An exposed phenylalanine sits on a loop of large ribosomal subunit protein bL25 from Aeribacillus, at one edge of a site built largely from strands and dotted with tyrosines and charged side chains. This protein is the target, and the binder is a 71-residue helical miniprotein.

Target sequence: MTAVIHAKERKSFTNSSRRKARKQGQIPAVIYGKKQENKAILVSESELLKILREQGRNAMLNIQLDGENHQALLYELQHDPMKNTIIHADFYVVDMDDEVDIEVPIVLIGEAKGVREGGVLQQTTHEVEVRAKPAHIPSAIEVDVTNLEIDDTIHVQDIQTDGQFKILDEPETVVATILPPENEDLDTADEQKSEEKEDGAVEE

Starting binder: SEYTELDRKIFELSFIILDKILNGEVPTRKMRPLRRKLGSLKYEADYVETEEEAKEVIKSLDELLEEVRAQ

Modelled complex:
Amino acid sequence: MTAVIHAKERKSFTNSSRRKARKQGQIPAVIYGKKQENKAILVSESELLKILREQGRNAMLNIQLDGENHQALLYELQHDPMKNTIIHADFYVVDMDDEVDIEVPIVLIGEAKGVREGGVLQQTTHEVEVRAKPAHIPSAIEVDVTNLEIDDTIHVQDIQTDGQFKILDEPETVVATILPPENEDLDTADEQKSEEKEDGAVEE
Amino acid sequence: SEYTELDRKIFELSFIILDKILNGEVPTRKMRPLRRKLGSLKYEADYVETEEEAKEVIKSLDELLEEVRAQ
Repeated sequence: MTAVIHAKERKSFTNSSRRKARKQGQIPAVIYGKKQENKAILVSESELLKILREQGRNAMLNIQLDGENHQALLYELQHDPMKNTIIHADFYVVDMDDEVDIEVPIVLIGEAKGVREGGVLQQTTHEVEVRAKPAHIPSAIEVDVTNLEIDDTIHVQDIQTDGQFKILDEPETVVATILPPENEDLDTADEQKSEEKEDGAVEE
Repeated sequence: SEYTELDRKIFELSFIILDKILNGEVPTRKMRPLRRKLGSLKYEADYVETEEEAKEVIKSLDELLEEVRAQ
């Protein structure tokens, strides 16, 4: 089911008009596409936040602007996690028959064997570029790390897909690794020294 | 005002970057660092409180525009 966002064309770029729009629960955004003249618009923050919670970052949207509906993707989003507010959004009007290149988040699922054994899970790639038709863009790429042991690494080439989209990042790109535990074999005497060293090791 | 100029430059640079990607002139992943820089500048712009702060962000946006056009 396609979510709907109501938009208004933004006619003024003054600081006071932007602040007034935010007080009314609207955020600045851009809409563009091959057949869509680019426009500065205002969209409802609450509607966009609801869509993100329910359908994810890459959901297909209907943007109502000037009595017309535009099928669009949320191409870029600037979010302030401290305030839980949206700063800006970019919408791309799509043709359902055309492929687009868009970044999709990688979400690690499961508890790795190596982590249960004291290792540290390090995720180094949080998003990958995907080429797909709009209907086939996943909300996230889930990668199961359950069987990873200490010193194991997952690369982009190890990600299983169902063939509906193509990952464009280089196949050898590291997504996640299980690092060996540090300082696990410290003696009692080292316990005091290690705590002091670590407390003082940050920037001068 | 510098605030109006700031908002206009953000809008224009967003469009220029996406136009290069959408027309297939530059692969999306090669533009990724520039998109990240723009995101940071959009964040800074939202917290600007003086015209001098706005001028600083405008300068950074102008520098980013030159990087984007060199692609």

The structures here are computed, and each verdict rests on a modelled interface, not a measured affinity. Every substitution is made in the binder. Each trial is compared with the parent, the best design so far, and only improvements are carried forward.

What does R32H, in the second helix, do?

Prediction: It scores about level with the parent. Arginine forms salt bridges with target E103 and D169, whereas histidine only packs against and hydrogen-bonds to E103. Binder T28 gains a hydrogen bond to target D101, which may compensate.

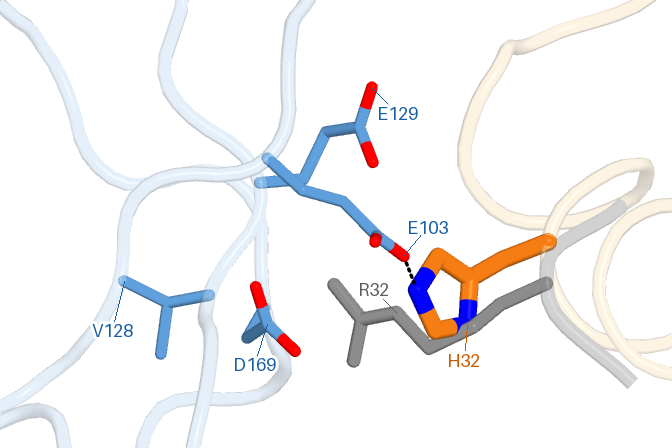
R32H near target E103 and D169, with the old side chain gray, the new one orange and target residues blue. In every panel, a dashed line is a polar contact in that particular model; the text goes by what most predictions agree on, which may be fewer bonds.

How does F11Y, in the first helix, fare?

Prediction: It outperforms the parent in silico and is kept. The ring still lies against target V30, K39 and A40, and now also meets F13, the exposed phenylalanine. New hydrogen bonds to target N38 suggest that the hydroxyl adds a polar anchor without sacrificing packing.

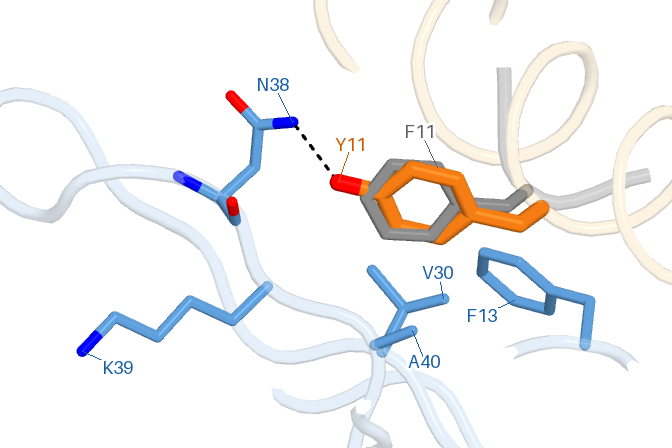
F11Y among target F13, V30, N38, K39 and A40.

What follows from G39T+Y47L?

Prediction: The pair is predicted to weaken binding. Threonine presses against target Q78, which glycine only grazes. Leucine loses the tyrosine's hydrogen bond to target D80 and its packing on K83, and finds no lasting partner. This trial cannot separate the two effects.

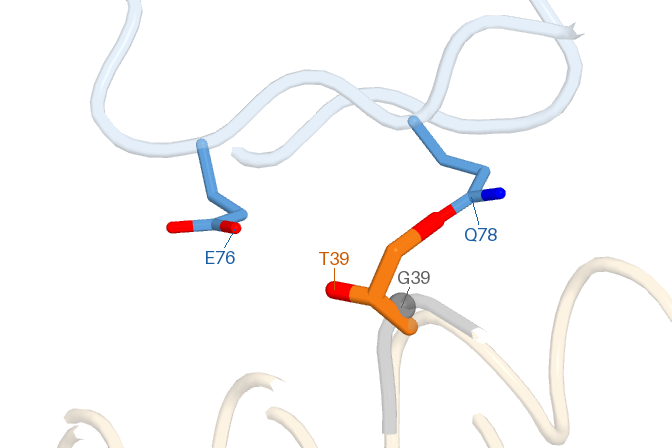
G39T beside target E76 and Q78.

How does F15N compare with the parent?

Prediction: It scores below it. Asparagine still touches target N38 and adds a hydrogen bond to it, but a small amide apparently cannot replace the broad nonpolar surface of a ring.

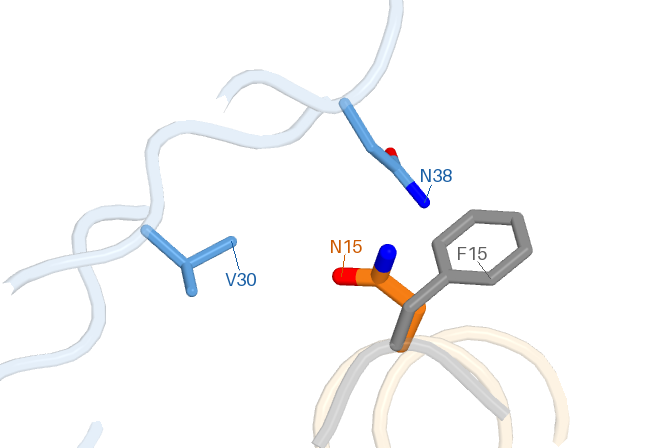
F15N with target V30 and N38.

What happens with D46V?

Prediction: The variant is predicted to bind more weakly. Aspartate pairs with target R18 and R22, while valine retains only the packing on target I87. Leaving those arginines without their acidic partner is the likely cost.

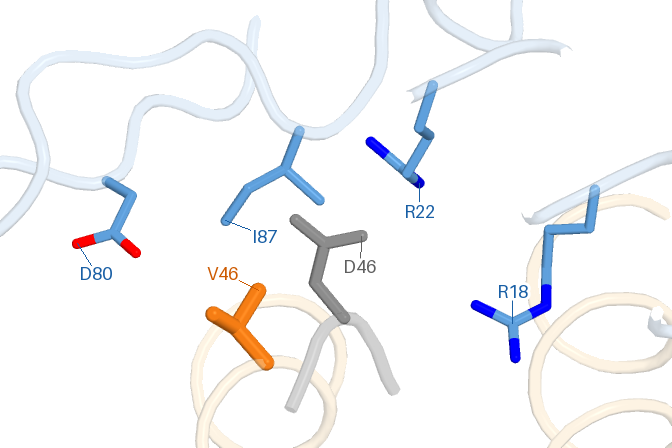
D46V with target R18, R22, D80 and I87.

What is the effect of L22D?

Prediction: It underperforms in silico. Like leucine, aspartate touches target Y32 and Y92, and it also reaches K34 and hydrogen-bonds to Y92. Placing a charge between aromatic rings probably costs more in lost hydration than the bond returns.

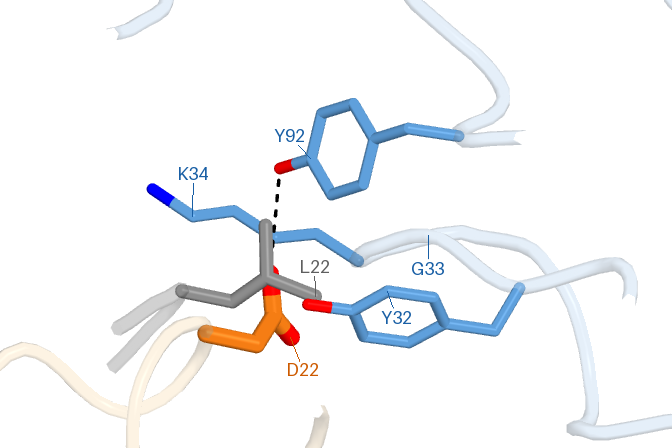
L22D near target Y32, K34 and Y92.

Where does I10T leave the design?

Prediction: It scores below the parent. Isoleucine only brushes target R18 and H88, and threonine only R18, so direct contacts explain little. A polar group may disturb the local fit, as binder K42 and D46 lose their packing on target Q78 and I87, respectively.

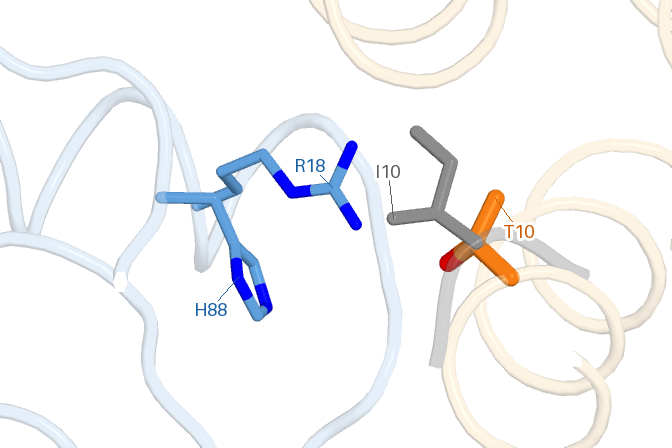
I10T with target R18 and H88.

What about I10V+L18N?

Prediction: Predicted binding is essentially unchanged. Valine makes no persistent target contact. Asparagine gives up leucine's packing on target Y75 and D90, keeps Y32 and hydrogen-bonds to N38. Gains and losses may balance, though neither substitution is tested alone.

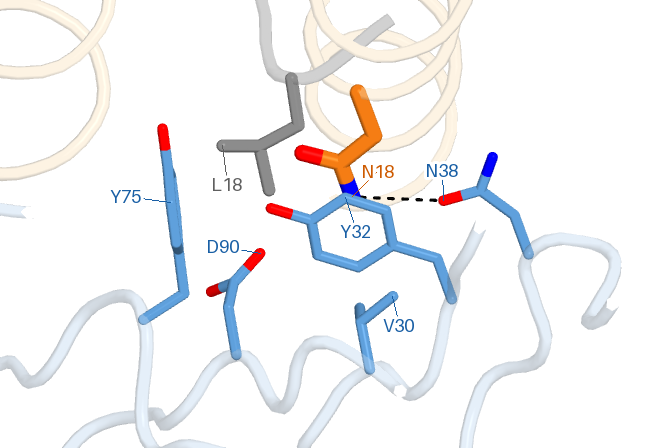
L18N with target Y32, N38, Y75 and D90.

How does G39S perform?

Prediction: It is predicted to weaken binding. Serine, like glycine, hardly reaches target Q78, and binder Y11 loses its hydrogen bond to the backbone of target N38. The local contacts offer no clear explanation, but the result suggests that threonine may share the blame in G39T+Y47L.

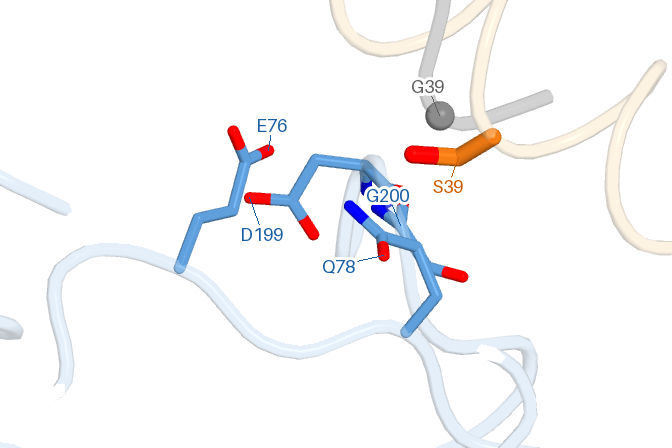
G39S with target E76 and Q78.

What comes of Y11W?

Prediction: Tryptophan underperforms tyrosine in silico. It touches target F13 and A40 but loses V30, K39 and the hydrogen bonds to N38. The larger ring system seems unable to settle where tyrosine does.

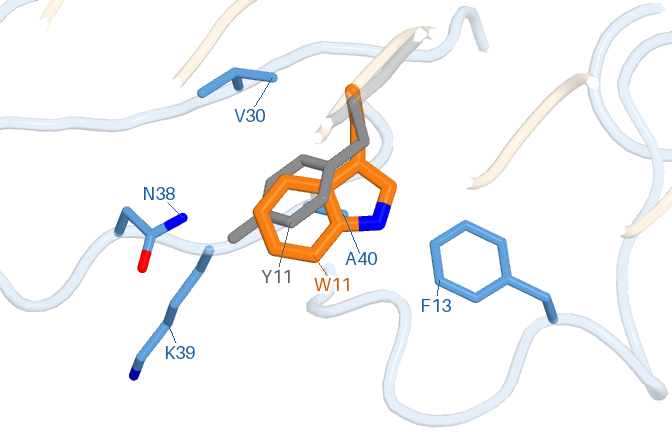
Y11W among target F13, V30, N38, K39 and A40.

How does the design respond to K42M?

Prediction: It is predicted to bind more weakly. Lysine hydrogen-bonds to target Q78 and H88 and forms a salt bridge with D90. Methionine merely rests against H88, and the binder shifts on the target. This polar cluster appears to need a charged hydrogen-bond donor.

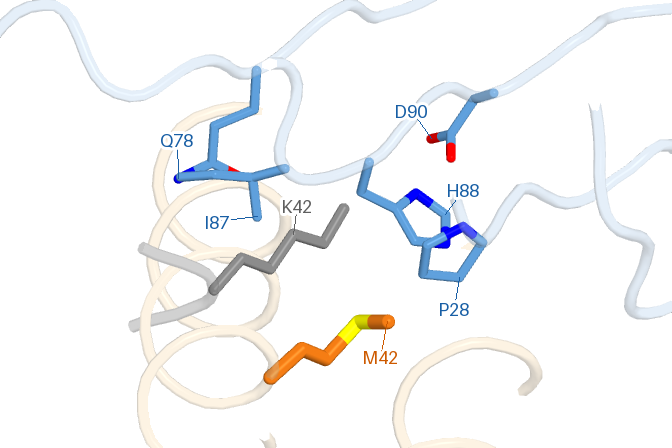
K42M with target Q78, H88 and D90.

What does L22F+K42R do?

Prediction: The pair scores above the parent, and both substitutions are kept. Phenylalanine adds target Y75 to the Y32 and Y92 that leucine touches, plausibly filling this aromatic patch better. Arginine preserves the hydrogen bonds to target Q78 and H88 and packs against I87, though this model lacks the D90 salt bridge. Either substitution, or both, could be responsible.

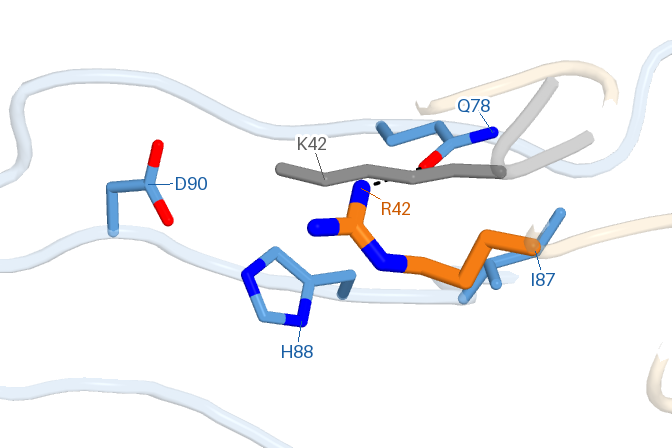
K42R with target Q78, I87, H88 and D90.

How does D46Y fare?

Prediction: It is predicted to strengthen binding and joins the parent. The salt bridges to target R18 and R22 disappear, but the binder's backbone here hydrogen-bonds to both, and the ring lies against target R22, T85 and I87. Broad packing seems to repay the lost charge in a way that valine's small side chain does not.

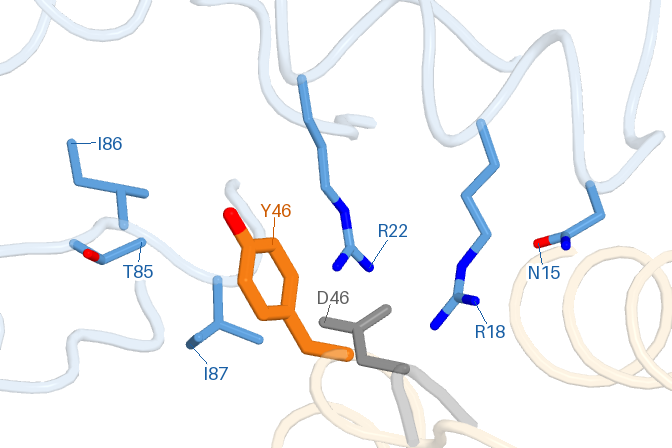
D46Y with target R18, R22, T85 and I87.

What is the outcome of Y11F+Y46V?

Prediction: It scores far below the parent. In this parent, Y11 hydrogen-bonds to target R10, a link that phenylalanine cannot make. Valine retains only target I87, losing the contacts with R18, R22 and T85. Both probably contribute, since each residue has already been the less favored one in a single-substitution comparison.

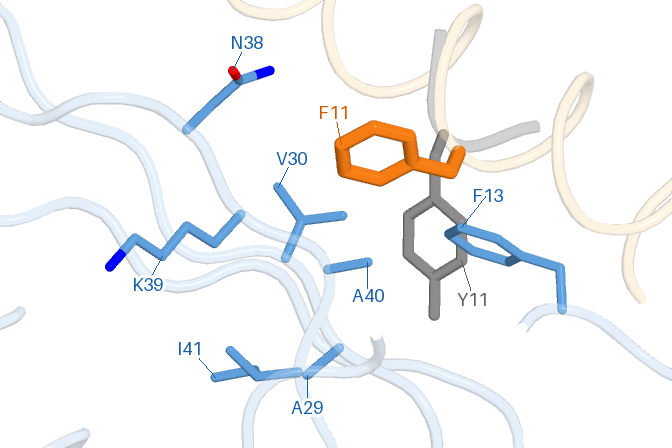
Y11F with target F13, V30, K39 and A40.

How does Y46L compare?

Prediction: Leucine is predicted to bind more weakly than tyrosine. It packs against target R22 and I87, but misses T85 and loses the backbone hydrogen bonds to R18 and R22. Hydrophobicity alone seems insufficient, and the ring's reach and flat face probably matter.

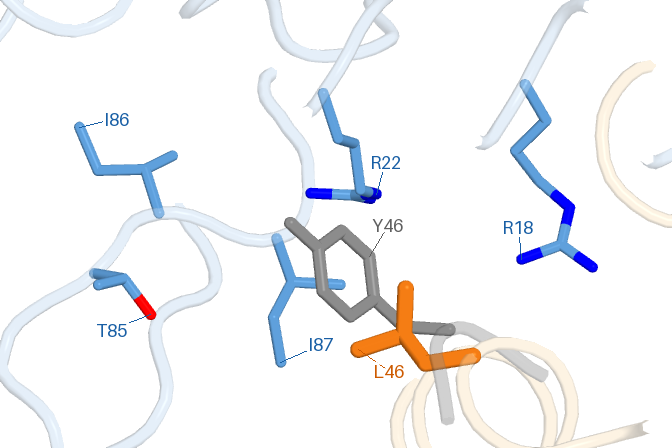
Y46L with target R18, R22, T85 and I87.

What happens with Y47V?

Prediction: It underperforms in silico by a wide margin. Tyrosine hydrogen-bonds to target D80 and lies against K83 and I87, while valine holds on to nothing. Binder Y43 also loses its bond to target D80, and binder Y46 its packing on T85, suggesting that the neighboring tyrosines support one another.

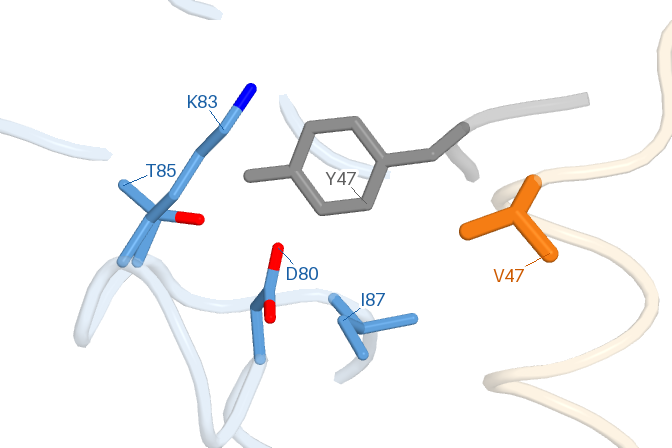
Y47V with target D80, K83, T85 and I87.

What is the effect of R29K?

Prediction: The two designs score about the same, so arginine stays. It contacts target E129, L168 and D169, whereas lysine forms a salt bridge with E170. This acidic stretch seems to offer alternative partners for a positive charge.

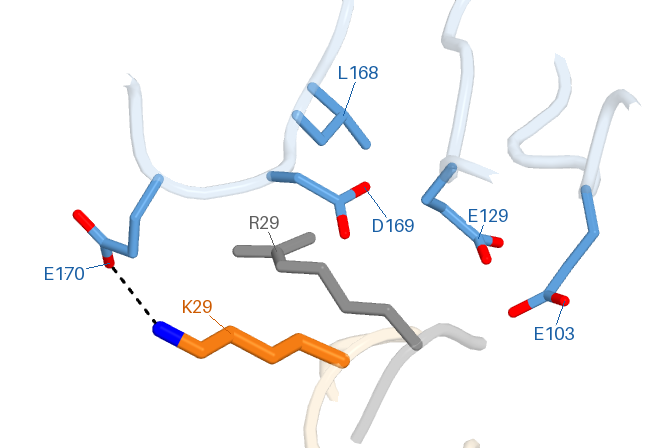
R29K near target E129, L168, D169 and E170.

The best design overall carries F11Y+L22F+K42R+D46Y. It scores far above the starting binder, and its interface is predicted with confidence.

Final binder: SEYTELDRKIYELSFIILDKIFNGEVPTRKMRPLRRKLGSLRYEAYYVETEEEAKEVIKSLDELLEEVRAQ

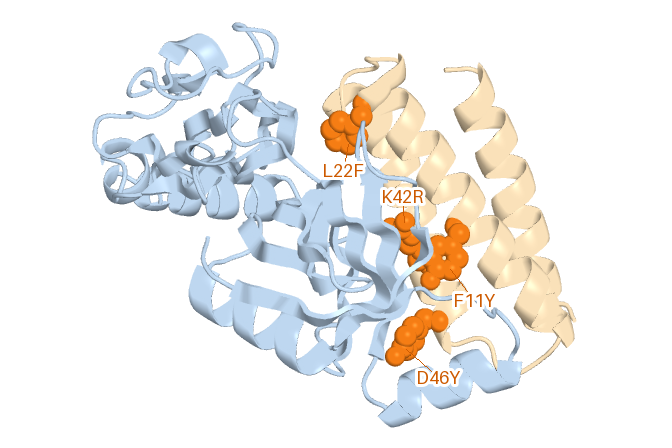
The final complex, with the target pale blue, the binder pale orange and side chains that differ from the start as orange spheres.

For this target, the predictions favor aromatic rings on both binder helices, with a polar anchor between them. On the first helix, position 11 prefers tyrosine, which packs on target F13, V30 and A40 and can hydrogen-bond to R10 or N38. Position 15 favors phenylalanine over asparagine. Position 22 suits a nonpolar side chain against target Y32, Y75 and Y92, with phenylalanine supported only in combination with R42.

On the second helix, position 42 favors a long, positive donor facing target Q78, H88 and D90. Position 46 prefers tyrosine against target R22, T85 and I87, and position 47 a tyrosine that reaches D80 and K83. Positions 29 and 32, facing acidic target residues, tolerate lysine and histidine respectively.

The predictions argue against tryptophan at 11, aspartate at 22, methionine at 42 and aliphatic replacements at 46 or 47. They also favor keeping glycine at 39 and a nonpolar residue at 10, although both lie at the fringe of the modelled interface.